Our target is a thioredoxin family protein from Actinotalea fermentans, possibly shown here as a single domain: MGSDGRVVLYVRAGCHLCATGREVVAGVTEELGVPFNEVDIDVSPSTRSLFGELVPAVTVDGVLVDHWRIDPMRLRRALAGSA
The starting binder is a nanobody, numbered straight along the chain as shown: QVQLVETGGGLVQPGGSLRLSCTASGFTVEDSLMTWYRQAPGKQRELVAVILPNSDRTNYTDSVRGRFTISRDNTKNMVYLQMNSLKPEDTAVYYCNVVEYNSWGQGTQVTVSS
Every structure and every effect on binding described here was computed, not measured.

## N59R with V99F

Q: The baseline is always the best design so far, which here means the starting nanobody. Does putting N59R in CDR2 and V99F in CDR3 leave its binding affinity intact?

A: No, affinity is predicted to drop, so the baseline stays as it was. N59 hydrogen-bonds to the backbone of the target's L50 and packs against that residue. R59 swaps this for a salt bridge with the target's E53, and F99 reaches beyond V99's partners, L64 and V65, to D66, H67 and R74. On paper that looks like a gain. But the binder's L47 loses the target's F51, and its L52 loses L54 and W68. Perhaps the two larger side chains disturb packing nearby; the model can't say which one matters more.

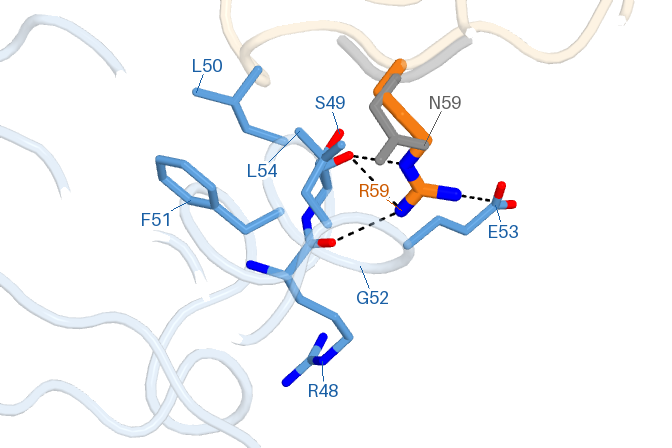
Binder mutation N59R, with the old side chain in gray, the new one in orange and target residues R48, S49, L50, F51, G52, E53 and L54 in blue. Only one of the repeated predictions is pictured each time, with dashes for its possible hydrogen bonds; the text follows the consensus of the predictions, so the two can differ.

## L52S

Q: True or false: the L52S candidate would outperform the baseline in binding the target.

A: False, it is predicted to underperform, and the mutation is dropped. L52 sits in CDR2, where its greasy side chain packs against L54 and W68 of the target. The model gives no reliable placement for S52, so its new contacts are unknown. A likely reason for the loss is that serine is small and polar, a poor substitute for leucine beside two nonpolar neighbors.

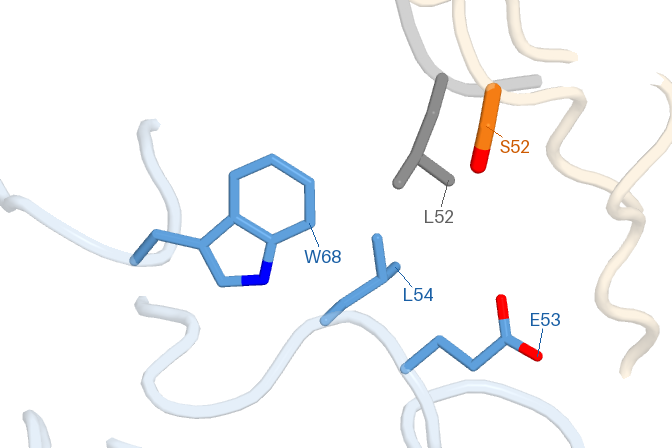
Binder mutation L52S beside target residues E53, L54 and W68.

## L52F with N59D

Q: Would L52F and N59D, both in CDR2, leave the binder binding the target any differently from the baseline?

A: Yes, more weakly, according to the prediction, and neither mutation is kept. L52 starts out against the target's L54 and W68, while N59 hydrogen-bonds to the backbone of L50 and packs on it. Neither new side chain can be placed with confidence. One possible contributor is charge: D59 brings a negative group into the neighborhood of the target's E53, which is also negative. The candidate can't show whether F52 helps or hurts.

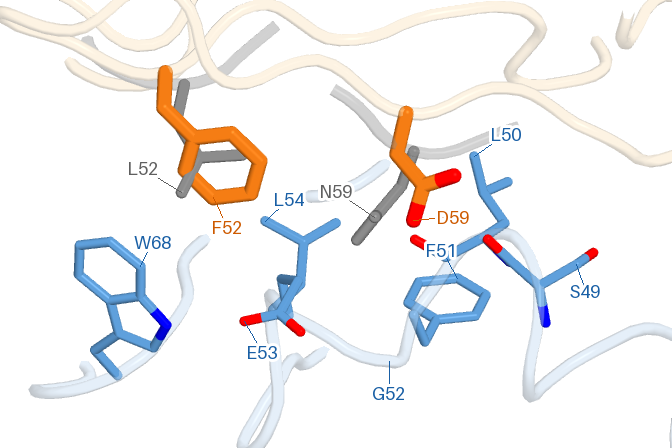
Binder mutations N59D and L52F, with target residues S49, L50, F51, G52, E53, L54 and W68.

## L33Y, L52H, N59F and V99Y

Q: Estimate whether combining L33Y in CDR1, L52H and N59F in CDR2, and V99Y in CDR3 improves, impairs or maintains binding.

A: It likely impairs binding, and by a wide margin, so the baseline stands. The four original residues cover much of the contact surface: L33 packs on the target's L64 and H67, L52 on L54 and W68, N59 on L50, and V99 on L64 and V65. None of the replacements has a dependable modelled position. Three of them are bulky aromatics, which may simply be too large for their sites, but four simultaneous changes leave the blame unassigned.

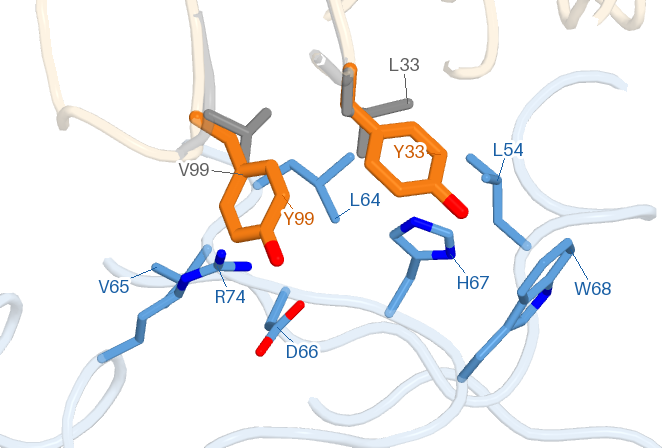
Binder mutations V99Y and L33Y, laid onto the earlier design's pose, with target residues L54, L64, V65, D66, H67, W68 and R74.

## L33I

Q: Does L33I, in CDR1, strengthen the binding of the binder to the target?

A: No, binding is predicted to get much weaker, and L33 stays. This mutation stands alone, so the effect belongs to it. L33 packs on the target's L64 and H67, and isoleucine is just as greasy and about the same size. What differs is the branching of the side chain, so shape may be the issue. That is a guess, because I33 has no trustworthy modelled position and the contacts don't explain so large a fall.

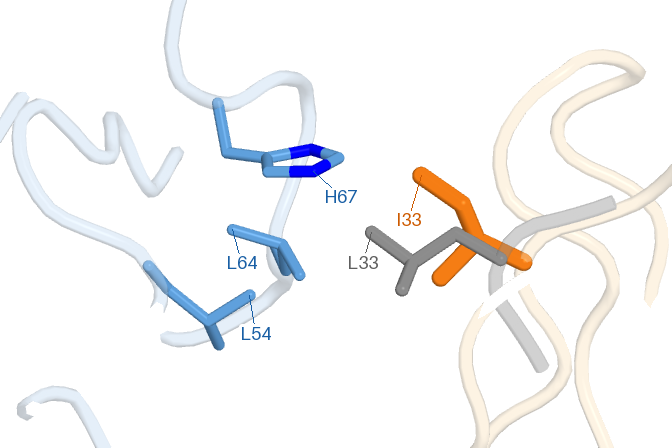
Binder mutation L33I near target residues L54, L64 and H67.

## N102G

Q: Describe the change in predicted affinity resulting from N102G, in CDR3.

A: Predicted affinity holds steady, and with no gain to bank, the baseline keeps N102. That asparagine only grazes the target's V63, and glycine, having no side chain, makes no lasting contact at all. Elsewhere, the model loses a backbone hydrogen bond between the binder's Y60 and the target's L50, and one from R65 of the binder to the backbone of S49. The flat result suggests that N102 contributes little here.

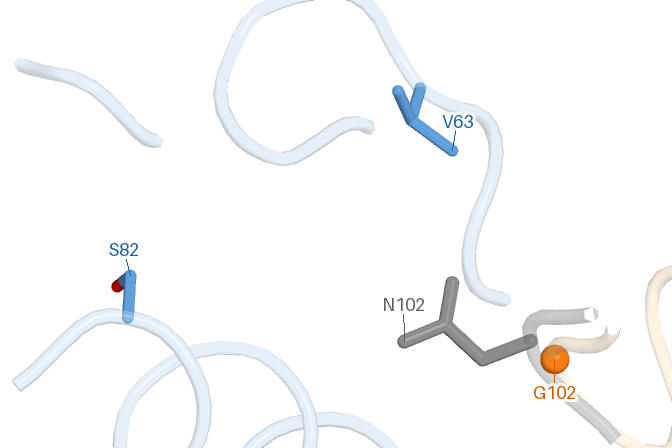
Binder mutation N102G, shown with target residues V63 and S82.

## V99A

Q: Does V99A, in CDR3, leave the binding affinity of the binder intact?

A: No, affinity is predicted to drop, so V99 remains. With a single mutation, the reading is cleaner. V99 packs against L64 and V65, two nonpolar residues on a strand of the target. Alanine is nonpolar too, but smaller, and the model can't place it with confidence. The inference is that valine's extra bulk earns its keep.

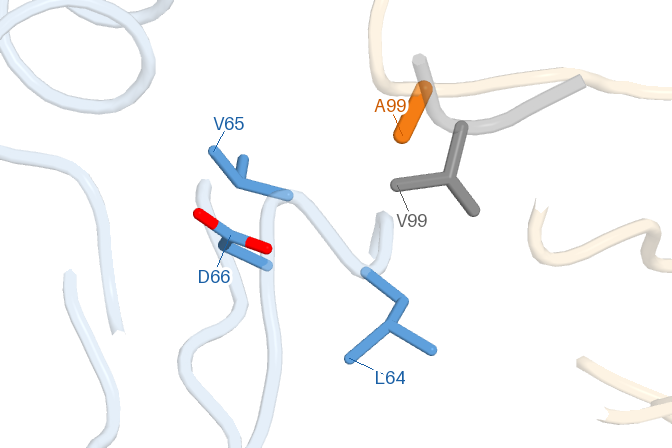
Binder mutation V99A, with target residues L64, V65 and D66.

## L33A with R57T

Q: True or false: a candidate carrying L33A in CDR1 and R57T in CDR2 would outperform the baseline in binding the target.

A: False, the two are predicted to tie, and the baseline is unchanged. A33 keeps L33's packing on the target's H67 but gives up L64. T57 still rests against the target's E53, without the salt bridge that R57 made. Meanwhile the binder's P53 picks up packing on W68, and Y60 loses a backbone hydrogen bond with L50. Either both swaps are mild or one offsets the other. At the least, this pair suggests that the salt bridge is not indispensable.

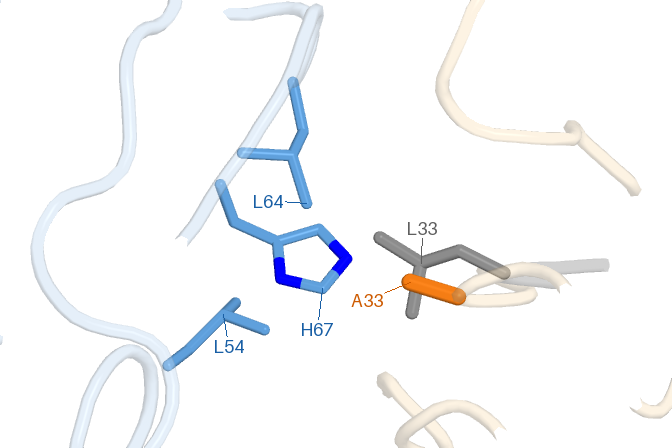
Binder mutation L33A near target residues L54, L64 and H67.

## L33Y, L52M, R57K and N59S

Q: Would L33Y in CDR1, together with L52M, R57K and N59S in CDR2, leave the binder binding the target any differently from the baseline?

A: Yes, much more weakly, by the model's estimate, and all four are discarded. They replace L33's packing on the target's L64 and H67, L52's on L54 and W68, R57's salt bridge with E53, and N59's hydrogen bond to the backbone of L50. No new side chain has a reliable position, so the contacts can't explain the fall. R57K at least preserves the positive charge, which evidently isn't enough to rescue the group.

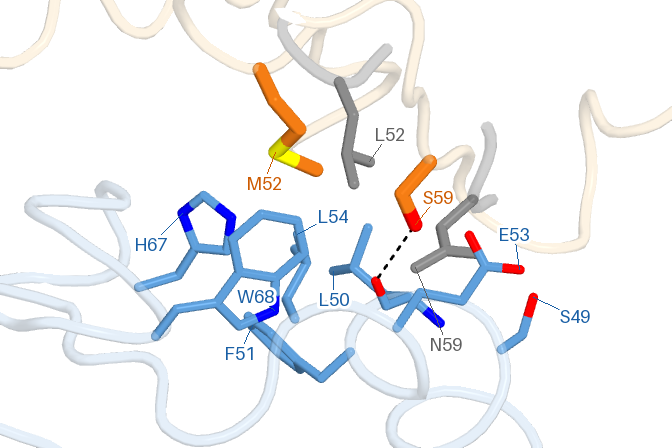
Binder mutations N59S and L52M, with target residues S49, L50, F51, E53, L54, H67 and W68.

## P53E

Q: Estimate whether P53E, in CDR2, improves, impairs or maintains binding.

A: It likely improves binding, and P53E joins the baseline. P53 has no steady contact with the target, whereas the new glutamate hydrogen-bonds to the target's H67. The binder's L33 also gains packing on L54. A plausible reason is that a charged, polar side chain can engage the histidine in a way proline's cannot.

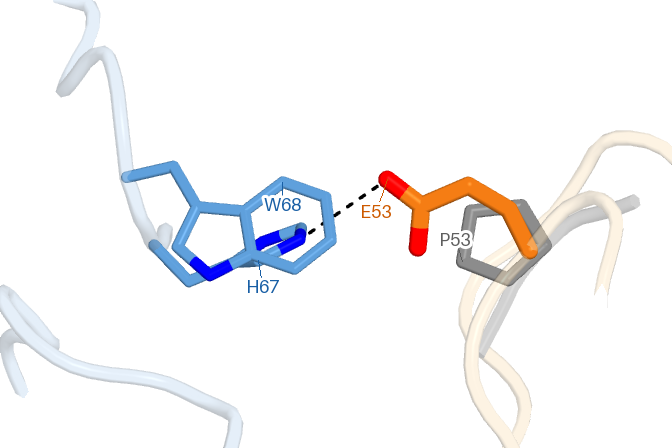
Binder mutation P53E beside target residues H67 and W68.

## L33M, R57L, V99L and E100P

Q: Does adding L33M in CDR1, R57L in CDR2, and V99L and E100P in CDR3 strengthen the binding of the binder to the target?

A: No, binding is predicted to get much weaker, and the P53E baseline stands. Much of the packing survives: M33 touches the target's L54, L64 and H67, L99 keeps L64 and V65, and P100 stays on R74 as E100 did. The losses are polar. R57's salt bridge with the target's E53 shrinks to a faint touch from L57, and the binder's own E53 loses its hydrogen bond to H67. Greasy leucine is probably a poor partner for the target's charged E53, though the four effects can't be separated.

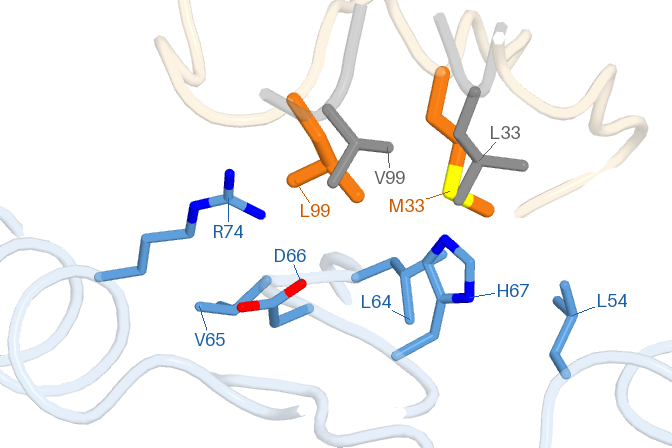
Binder mutations V99L and L33M, with target residues L54, L64, V65, D66, H67 and R74.

## L33S with E100P

Q: Describe the change in predicted affinity resulting from L33S in CDR1 and E100P in CDR3.

A: Predicted affinity rises, and both mutations enter the baseline. L33 packs on the target's L54 and H67; S33 drops L54, stays on H67 and adds a hydrogen bond to it. P100 packs on the target's R74, just as E100 does. There are costs, since the binder's E53 no longer bonds to H67 and V99 no longer packs on V65. Small, polar serine may suit the histidine, but the pair can't show which mutation brings the gain.

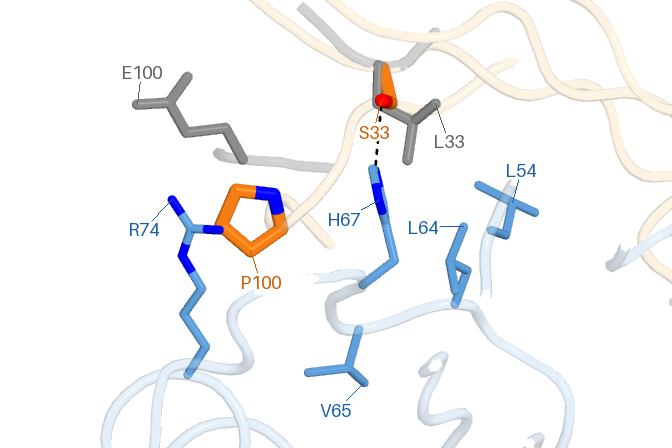
Binder mutations L33S and E100P, with target residues L54, L64, V65, H67 and R74.

## L52A, S55T, R57S and Y101N

Q: Does combining L52A, S55T and R57S in CDR2 with Y101N in CDR3 leave the binding affinity of the binder intact?

A: No, affinity is predicted to increase, and all four join the baseline. A52 keeps W68 of the target but releases L54. S57 trades R57's salt bridge with the target's E53 for a hydrogen bond. T55 and N101 only brush W68 and V63. Around them, the binder's V50 gains L64, N59 gains L54 and V99 regains V65, while S33 stops packing on H67 and the binder's E53 leaves W68. Smaller side chains may let their neighbors settle closer, but no single mutation can claim the credit.

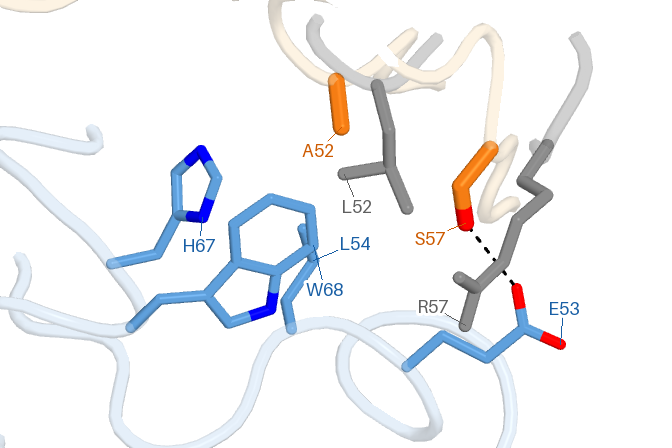
Binder mutations L52A and R57S near target residues E53, L54, H67 and W68.

## T35Y

Q: True or false: the T35Y candidate, mutated in CDR1, would outperform the baseline in binding the target.

A: False, it is predicted to underperform badly, and T35 stays. The threonine makes only slight contact with the target's L64, and Y35 has no dependable modelled position. Tyrosine is far larger, so lack of room is a reasonable suspicion, though the contacts don't confirm it.

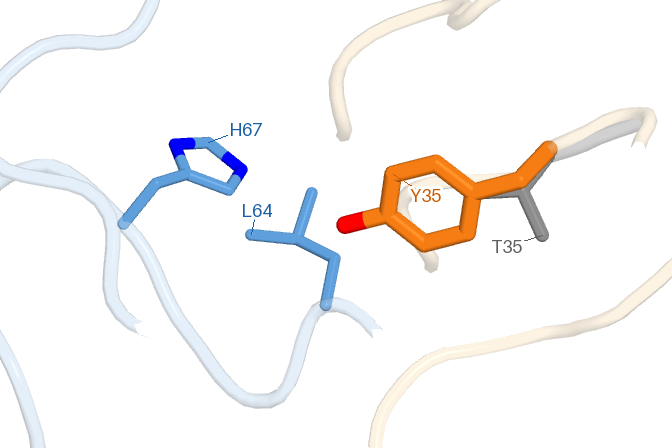
Binder mutation T35Y, with target residues L64 and H67.

## P100Q

Q: Would P100Q, in CDR3, leave the binder binding the target any differently from the baseline?

A: Yes, more weakly, on the model's reckoning, so P100 is retained. In the current baseline, P100 packs on the target's V65 and R74. Q100 keeps R74 and even adds a hydrogen bond to it, but loses V65. It seems that the nonpolar contact is worth more here than the added polar one.

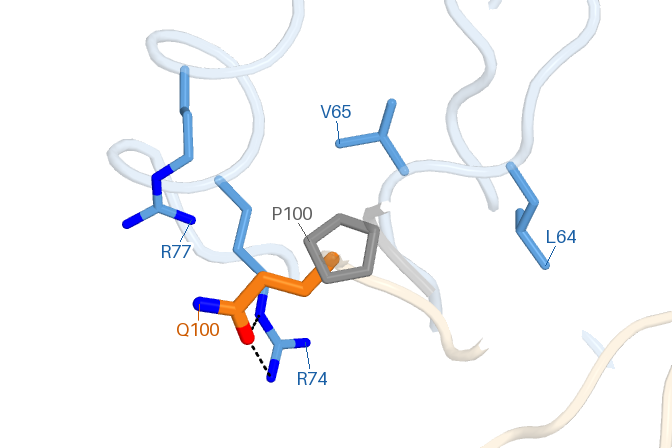
Binder mutation P100Q near target residues L64, V65, R74 and R77.

## S57R, T58M, V99S and P100D

Q: Estimate whether S57R and T58M in CDR2, with V99S and P100D in CDR3, improve, impair or maintain binding.

A: They likely impair it severely, and none is kept. R57 packs on the target's E53 but lacks S57's hydrogen bond, and M58 loses T58's slight touch there. S99 bonds to the backbone of L64 and still packs on V65, yet no longer packs on L64. D100 gives up V65 and R74 for a graze of V63. The binder's N59 also lets go of E53, returning to the backbone of L50, while N101 packs on V63. Polar side chains at 99 and 100 probably sacrifice useful nonpolar contact, though the candidate can't isolate that.

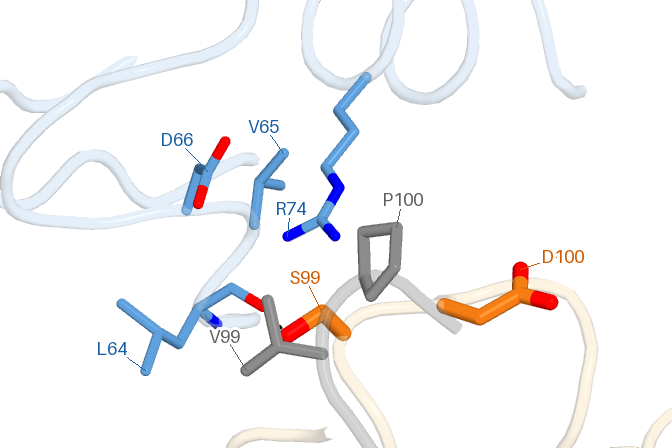
Binder mutations V99S and P100D, with target residues L64, V65, D66 and R74.

## The design that comes out on top

The best design overall is the baseline that gained L52A, S55T, R57S and Y101N, on top of P53E, L33S and E100P. It is predicted to bind far better than the starting nanobody: QVQLVETGGGLVQPGGSLRLSCTASGFTVEDSSMTWYRQAPGKQRELVAVIAENTDSTNYTDSVRGRFTISRDNTKNMVYLQMNSLKPEDTAVYYCNVVPNNSWGQGTQVTVSS

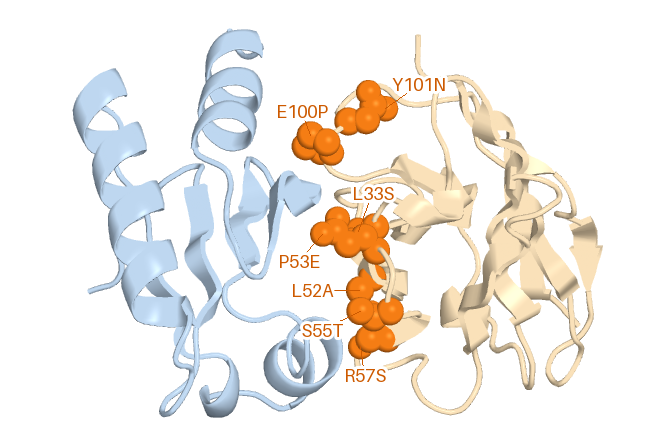
The whole final complex, with the target in pale blue, the binder in pale orange and the side chains that differ from the start as orange spheres.

## What this target wants from a binder

The predictions favor a nonpolar, medium-sized residue at position 99, against the target's L64 and V65. Valine outlasts every replacement; only alanine was tested alone, but it lost. Next door, position 100 favors proline over glutamine, apparently for its packing on V65 and R74.

Around the target's H67, small or polar looks better than bulky. Serine at 33 arrived in a winning pair, alanine tied in another, and isoleucine alone did great harm. Glutamate at 53 helped by itself, although its bond to H67 is absent from the final model.

Near the target's E53, position 57 seems to want a short polar side chain: serine came with a gain and threonine with a tie, while leucine, lysine and a return to arginine all sat in losing groups. At 52, alanine beside W68 belongs to a winning set, while serine alone lost in the original context. Asparagine at 59 is worth keeping, since every candidate that replaced it fell short, though never on its own account.

The framework supplies the rest, untested here: Y37 and W104 on V63, L47 on L50 and F51, Y60 and R65 bonding around S49 and L50, and D62 against S46. What to avoid is bulk at 35, polar swaps at 99, and trusting a new salt bridge or hydrogen bond to pay for lost packing.